An antibody Fv against a bacterial DUF4286 domain-containing protein

The starting design was an antibody Fv that sat across a mostly helical face of a bacterial DUF4286 domain-containing protein. Every structure and outcome here is a prediction, with no experimental measurement behind it.

Target sequence: MYIYNVTVNIEKSVHDEWLAWMKETHIPDVMSTGMFVSNRILHVMVEEEAGITYSIQYEVKDMETLKLYHEMYAPKLQAEHTEKFKDKFVAFRTILRVEHNHKPE

Starting design: VH: EVQLVQSGAEVKKPGASVKVSCKASGYTFTSRIMHWVRQAPGQGLEWIGYISLESGRATYARKFQGRVTMTADTSTSTVYMELSSLRSEDTAVYYCARLPTYSVIKKAYWGQGTLVTVSS VL: DVQVTQSPSSLSASVGDRVTITCRSSQSYKQSRRLQLISWYLHKPGKAPQLLIYEASNRASGVPDRFSGSGSGTDFTLTISSLQPEDFATYYCQQLYGVTYTFGQGTKVEIK

Backbone model:
Amino acid sequence: MYIYNVTVNIEKSVHDEWLAWMKETHIPDVMSTGMFVSNRILHVMVEEEAGITYSIQYEVKDMETLKLYHEMYAPKLQAEHTEKFKDKFVAFRTILRVEHNHKPE
Amino acid sequence: EVQLVQSGAEVKKPGASVKVSCKASGYTFTSRIMHWVRQAPGQGLEWIGYISLESGRATYARKFQGRVTMTADTSTSTVYMELSSLRSEDTAVYYCARLPTYSVIKKAYWGQGTLVTVSS
Amino acid sequence: DVQVTQSPSSLSASVGDRVTITCRSSQSYKQSRRLQLISWYLHKPGKAPQLLIYEASNRASGVPDRFSGSGSGTDFTLTISSLQPEDFATYYCQQLYGVTYTFGQGTKVEIK
Repeated sequence: MYIYNVTVNIEKSVHDEWLAWMKETHIPDVMSTGMFVSNRILHVMVEEEAGITYSIQYEVKDMETLKLYHEMYAPKLQAEHTEKFKDKFVAFRTILRVEHNHKPE
Repeated sequence: EVQLVQSGAEVKKPGASVKVSCKASGYTFTSRIMHWVRQAPGQGLEWIGYISLESGRATYARKFQGRVTMTADTSTSTVYMELSSLRSEDTAVYYCARLPTYSVIKKAYWGQGTLVTVSS
Repeated sequence: DVQVTQSPSSLSASVGDRVTITCRSSQSYKQSRRLQLISWYLHKPGKAPQLLIYEASNRASGVPDRFSGSGSGTDFTLTISSLQPEDFATYYCQQLYGVTYTFGQGTKVEIK
């Protein structure tokens, strides 16, 4: 199990519009591809001089599925985000492998 | 323009295997996924699976898992589909294809088809 | 497994008729208002299939205006507003969901 993690710093001026659009449009579109098991969007609670930082996490079953997502879906989905919020955000991507998941008894 | 050229017709006996090739030419694709689709006489189109040219990994329709193998030779821009343990119901025209994704590719490209006949 | 069912399986029509073909999938896109990954193809014997519609409602390049697609969720429609002699063929819908491509069984449109 892997997590496709997108870290976004969004300008304060468009933050509310961006967050609403993420929850109502973009994340539902990404999830409707059928490529991801689940999603979580997290506010990264750090002191910043500019913008607001979020972690958008998509759980994916294996690396092959994630590579196919990047071939089949990602270019258009990413372009839609970039066109709407051009020059108002920076993003970087990390891929995480779940090494342990501990639940209370 | 993208062209997909397939190998010629094949005649096989039940229990044999067949390997069909598909050579791509033209401009380089942004997506490098190649599909295989067949049509038996009097039947509809049936998706067999695809191979990613970037990773060399294939995804197969459940019906064909265990009997189909897809491979790619990126140096020649050629993909192969091998179907084993042939039966008479595997008689069909086999197409390689590029099919639409949710991406910049808004076209479909199809090879000319390869007739595979399975008869005793 | 995703199931994609077309209706009708066949029909007879005359040149100039309006033709409607439906496609129903067991897999819904209900989470998305925009992402509807249904394609429609025209197929004649001895020729490769031809893409007509992608993403449910967009005409492919070079496809005449008489072809239109609509629908969302699980139910999709191909409409031919005025059937032409070259339109007598078999039509297929095809769903993309996740990594899986699924064709409907086809609808044969025959001359009356």

Binder residues carry H: or L: for the heavy or light chain, each numbered sequentially, and unprefixed residues belong to the target. At the centre, H:I33, H:T101, L:L96 and L:Y101 surrounded M72, while H:Y102 hydrogen-bonded to its backbone and lay against Y73, K76 and L77. CDR-H2 faced E64, L68 and E71, CDR-L1 met D29, S32 and E80, and CDR-L3 ran along T33 to M35. Each trial mutated the best design so far, called the incumbent, and was compared with it.

In trial 1, H:S55T was predicted to be about neutral for binding. This CDR-H2 serine had no stable contact, and threonine only grazed K67. The starting design remained the incumbent.

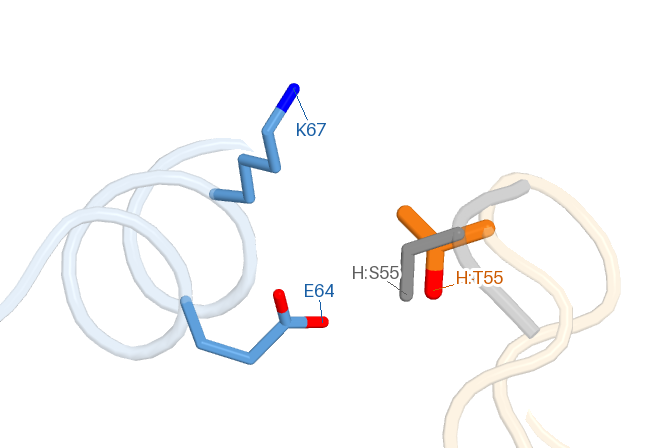
H:S55T near E64 and K67, with the old side chain gray, the new one orange and target residues blue. Here and below, any dashes link polar atoms that lie close in one sampled model; the discussion ignores those that don't recur across predictions.

Trial 2 combined H:S55T, H:R57K and H:T101N, which increased predicted affinity. H:T55 now rested against K67, H:K57 gave up the arginine's salt bridge to E64, and H:N101 in CDR-H3 kept the contact with M72. No single mutation could be credited, and all three entered the new incumbent.

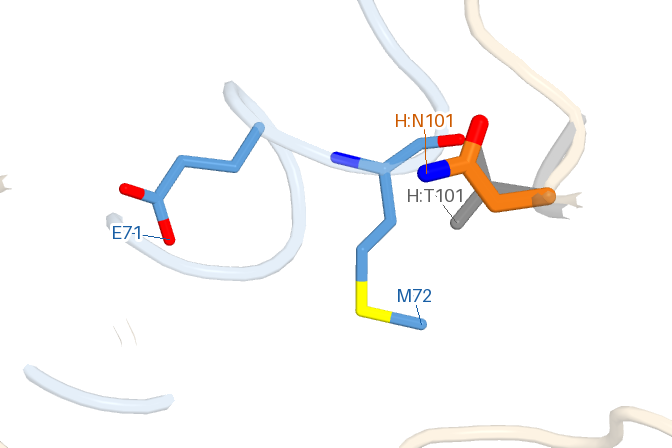
H:T101N beside target residues E71 and M72.

Trial 3 evaluated H:S52N, H:S103T and L:Y101E, and the result was a far looser predicted binder. H:N52 lost the serine's hydrogen bond to E71, while H:T103 stayed against M72 and P75. L:E101 lost the tyrosine's packing on M72, and H:Y102 lost its backbone bond there. Putting a charge in place of a ring beside methionine was a plausible cause, though not isolated. None was kept.

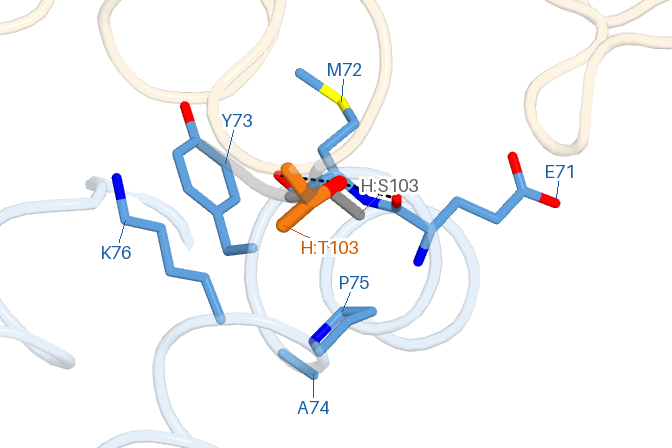
H:S103T with the target stretch from E71 to K76.

In trial 4, H:N101T, H:A108N, L:Q31G and L:S32G together were predicted to hinder binding. H:T101 still met M72, position H:108 stayed off the target, and position L:31 remained marginal. L:G32 lost the serine's hydrogen bonds to D29 and S32, and L:R34 lost its salt bridge to D29. Adjacent glycines may have loosened CDR-L1, despite new bonds from L:R33. The incumbent stood.

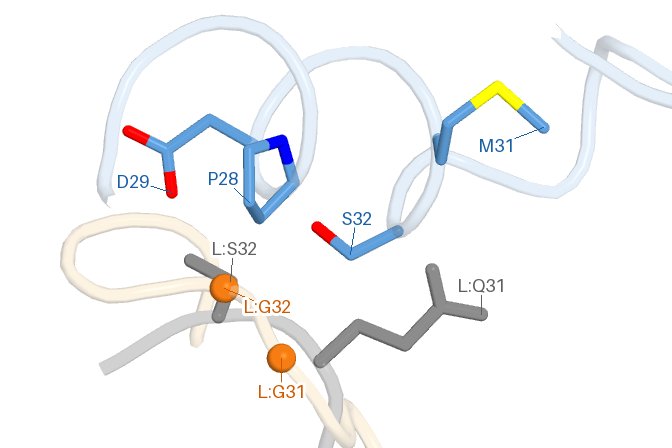
L:Q31G and L:S32G facing target residues P28, D29, M31 and S32.

Trial 5, L:R34N, left predicted affinity about unchanged and was not adopted. The CDR-L1 arginine had formed salt bridges with D29 and E80. Asparagine instead hydrogen-bonded to D29 and packed against it, and L:R33 gained contacts with T25 and D29, which apparently compensated.

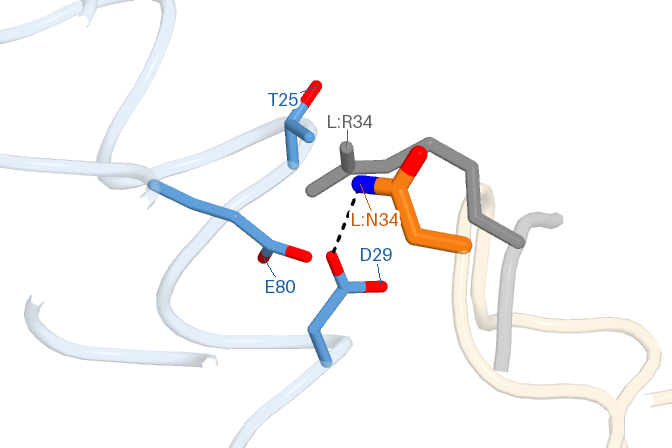
L:R34N with target residues T25, D29 and E80.

Trial 6 tested H:E54H, L:L35N and L:E55D, giving a far looser predicted binder that was discarded. In the incumbent, H:E54 paired with K67, L:L35 lay on S32 and T33, and L:E55 in CDR-L2 paired with K76. The mutant could not be placed reliably on the target, so no new contacts could explain the loss.

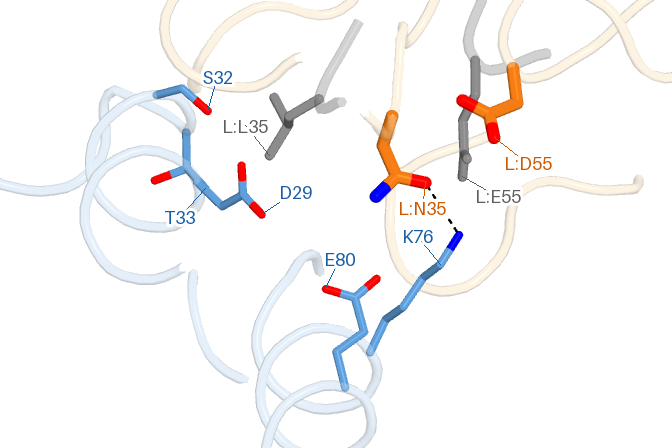
L:L35N and L:E55D with target residues D29, S32, T33, K76 and E80.

In trial 7, H:E54K, H:Y102E and L:S32D were predicted to hinder binding severely, and were dropped. Again no dependable complex emerged. Judging from the old contacts, glutamate removed the ring lying on Y73, K76 and L77, while aspartate put a negative charge where serine had bonded to acidic D29. Either could have been costly.

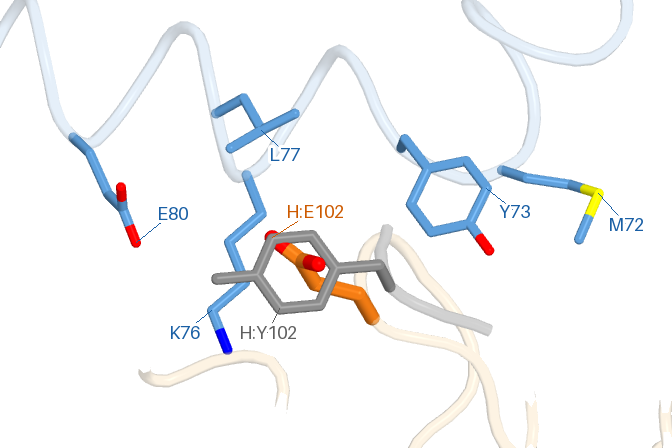
H:Y102E among target residues M72, Y73, K76, L77 and E80.

Trial 8, L:L35I, increased predicted affinity and was carried forward. Leucine had touched S32 and T33, whereas isoleucine touched D29 and S32. Nearby, L:Q31 gained packing on M31 and L:R34 on D29. Branching closer to the backbone may have seated CDR-L1 more snugly.

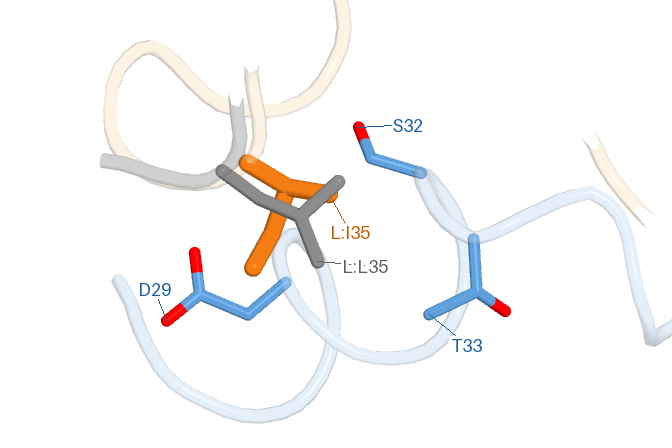
L:L35I against target residues D29, S32 and T33.

Trial 9 examined H:V104N, H:K106T and L:V99P, and the resulting binder was modelled as about as tight as the incumbent. H:N104 bonded to the E71 backbone where valine had made no stable contact, and position H:106 stayed clear of the target. L:P99 kept the valine's contact with M35 but lost L68. Gains and losses may have cancelled, and the incumbent stayed.

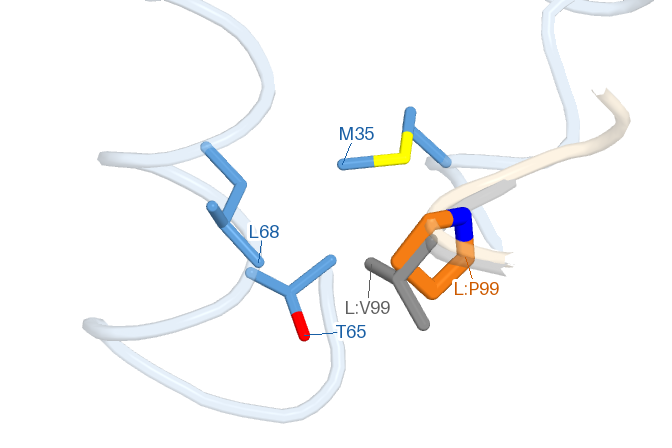
L:V99P near target residues M35, T65 and L68.

In trial 10, H:E54D, H:S103M, L:I35L and L:Y97R were predicted to hinder binding greatly. H:D54 hardly reached E71, L:L35 undid the earlier favorable mutation, and L:R97 added a bond to the S32 backbone. H:M103 spread over M72, Y73, P75 and K76, but H:N101 lost its packing on M72 and H:Y102 its backbone bond. The bulkier residue may have displaced its neighbours. The set was rejected.

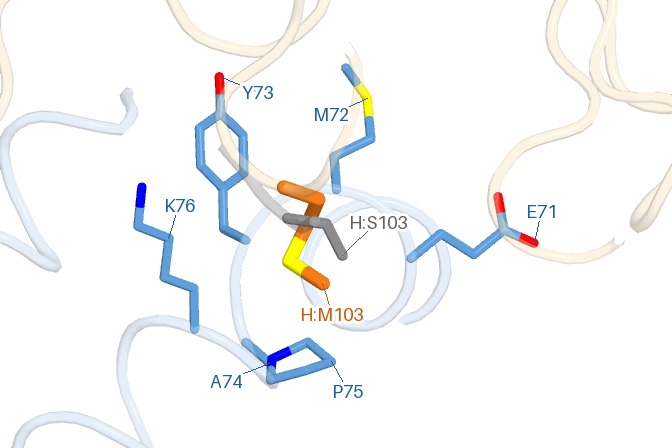
H:S103M alongside target residues E71 to K76.

Trial 11 brought H:S52N, H:S103A, H:V104N and L:Q31E, which raised predicted affinity. H:N52 exchanged the bond to E71 for one to E64 and packed against L68, while H:T55 and H:K57 also engaged E64. H:A103 kept the backbone bond to M72 and added P75, L:E31 added P28, and H:N104 made no lasting contact. All four joined the incumbent, with credit shared. H:N52 had only brushed the target in trial 3, so its contacts seemed to depend on context.

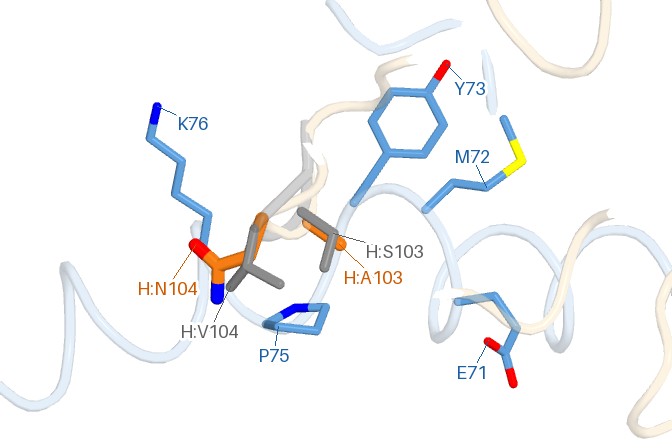
H:S103A and H:V104N with target residues E71, M72, Y73, P75 and K76.

Trial 12 assessed H:T55S, H:N101L, L:S32R and L:R34S, yielding a far looser predicted binder that was not kept. The replaced residues had held E64, K67, M72, D29 and E80, among others, so several parts of the interface changed at once. The mutant's placement was too uncertain to show which mattered.

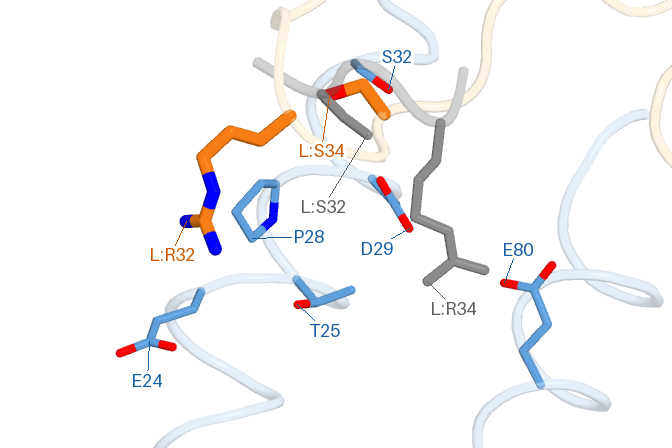
L:R34S and L:S32R near target residues T25, P28, D29, S32 and E80.

In trial 13, L:G98V was predicted to hinder binding sharply. The CDR-L3 glycine had made a backbone hydrogen bond with T33. Valine lost it and leaned on G34, though the bond to Y73 survived, and CDR-L1 lost contacts with M31 and S32. The close backbone approach probably left no room for valine. Glycine stayed.

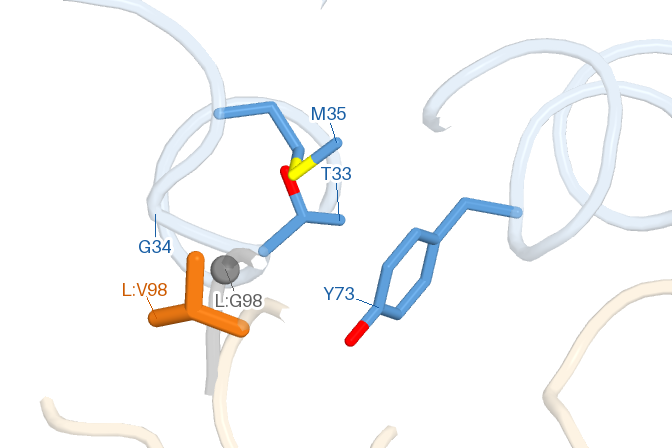
L:G98V beside target residues T33, G34, M35 and Y73.

Trial 14, H:K57R, greatly decreased predicted affinity. Lysine had rested on E64, but arginine sat near the like charge of K67, and H:N52 lost its hold on E64 and L68. Although arginine had paired with E64 in the starting design, it apparently did not suit the remodelled CDR-H2. Lysine was retained.

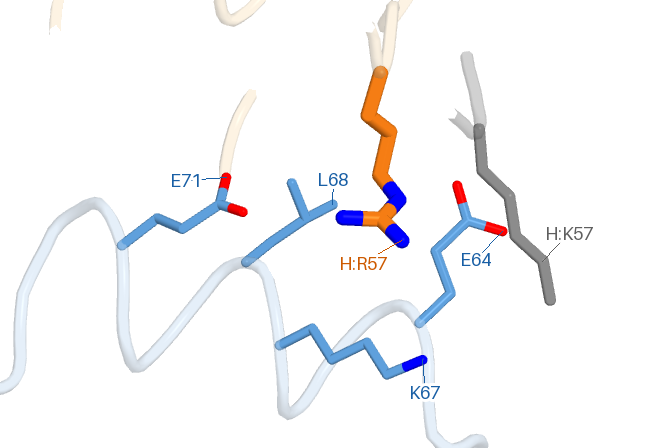
H:K57R with target residues E64, K67, L68 and E71.

Trial 15 evaluated L:R34L, and the binder was predicted to be far looser than the incumbent, which stood. Leucine lost the arginine's packing on T25 and its salt bridges to D29 and E80. L:R33 picked up E80, but distant CDR-H2 bonds to E64 disappeared. Since asparagine had been tolerated in an earlier incumbent, the need here seemed to be a polar partner for D29, charged or not.

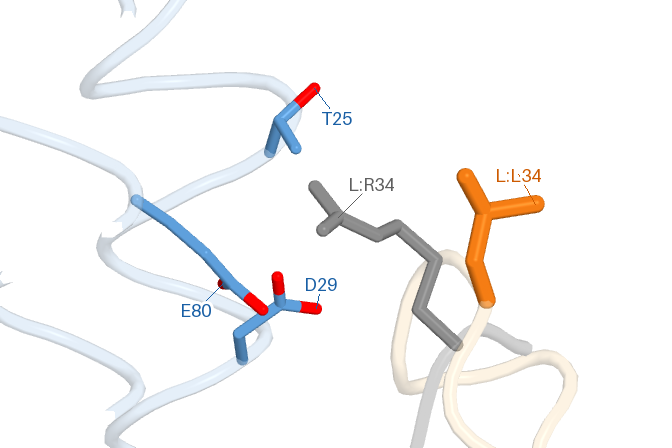
L:R34L facing target residues T25, D29 and E80.

The best design overall came from trial 11. It carried H:S52N, H:S55T, H:R57K, H:T101N, H:S103A, H:V104N, L:Q31E and L:L35I, and was predicted to bind far better than the start, with a confidently modelled interface.

Final design: VH: EVQLVQSGAEVKKPGASVKVSCKASGYTFTSRIMHWVRQAPGQGLEWIGYINLETGKATYARKFQGRVTMTADTSTSTVYMELSSLRSEDTAVYYCARLPNYANIKKAYWGQGTLVTVSS VL: DVQVTQSPSSLSASVGDRVTITCRSSQSYKESRRIQLISWYLHKPGKAPQLLIYEASNRASGVPDRFSGSGSGTDFTLTISSLQPEDFATYYCQQLYGVTYTFGQGTKVEIK

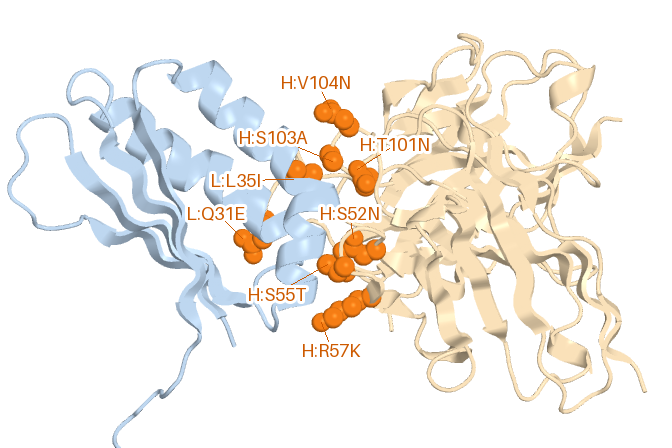
The final complex, with the target pale blue, the binder pale orange and side chains that differ from the start as orange spheres.

Against this target, the predictions favor enclosing M72 and Y73 with aromatic H:Y102 and L:Y101 and aliphatic L:L96, supported by H:N101 and a small residue at H:103. They favor compact hydrogen-bonding side chains at H:52 and H:55 facing E64, with lysine at H:57 alongside. In the light chain, they favor serine at L:32, arginine or asparagine at L:34, isoleucine at L:35 and glycine at L:98, with L:E55 kept opposite K76.

The clearest things to avoid, each isolated by a single mutation, are valine at L:98, leucine at L:34 and arginine at H:57 in the remodelled loop. Less certainly, because they came with other mutations, the predictions also disfavor acids in place of the central tyrosines, bulk at H:103 and replacement of L:S32.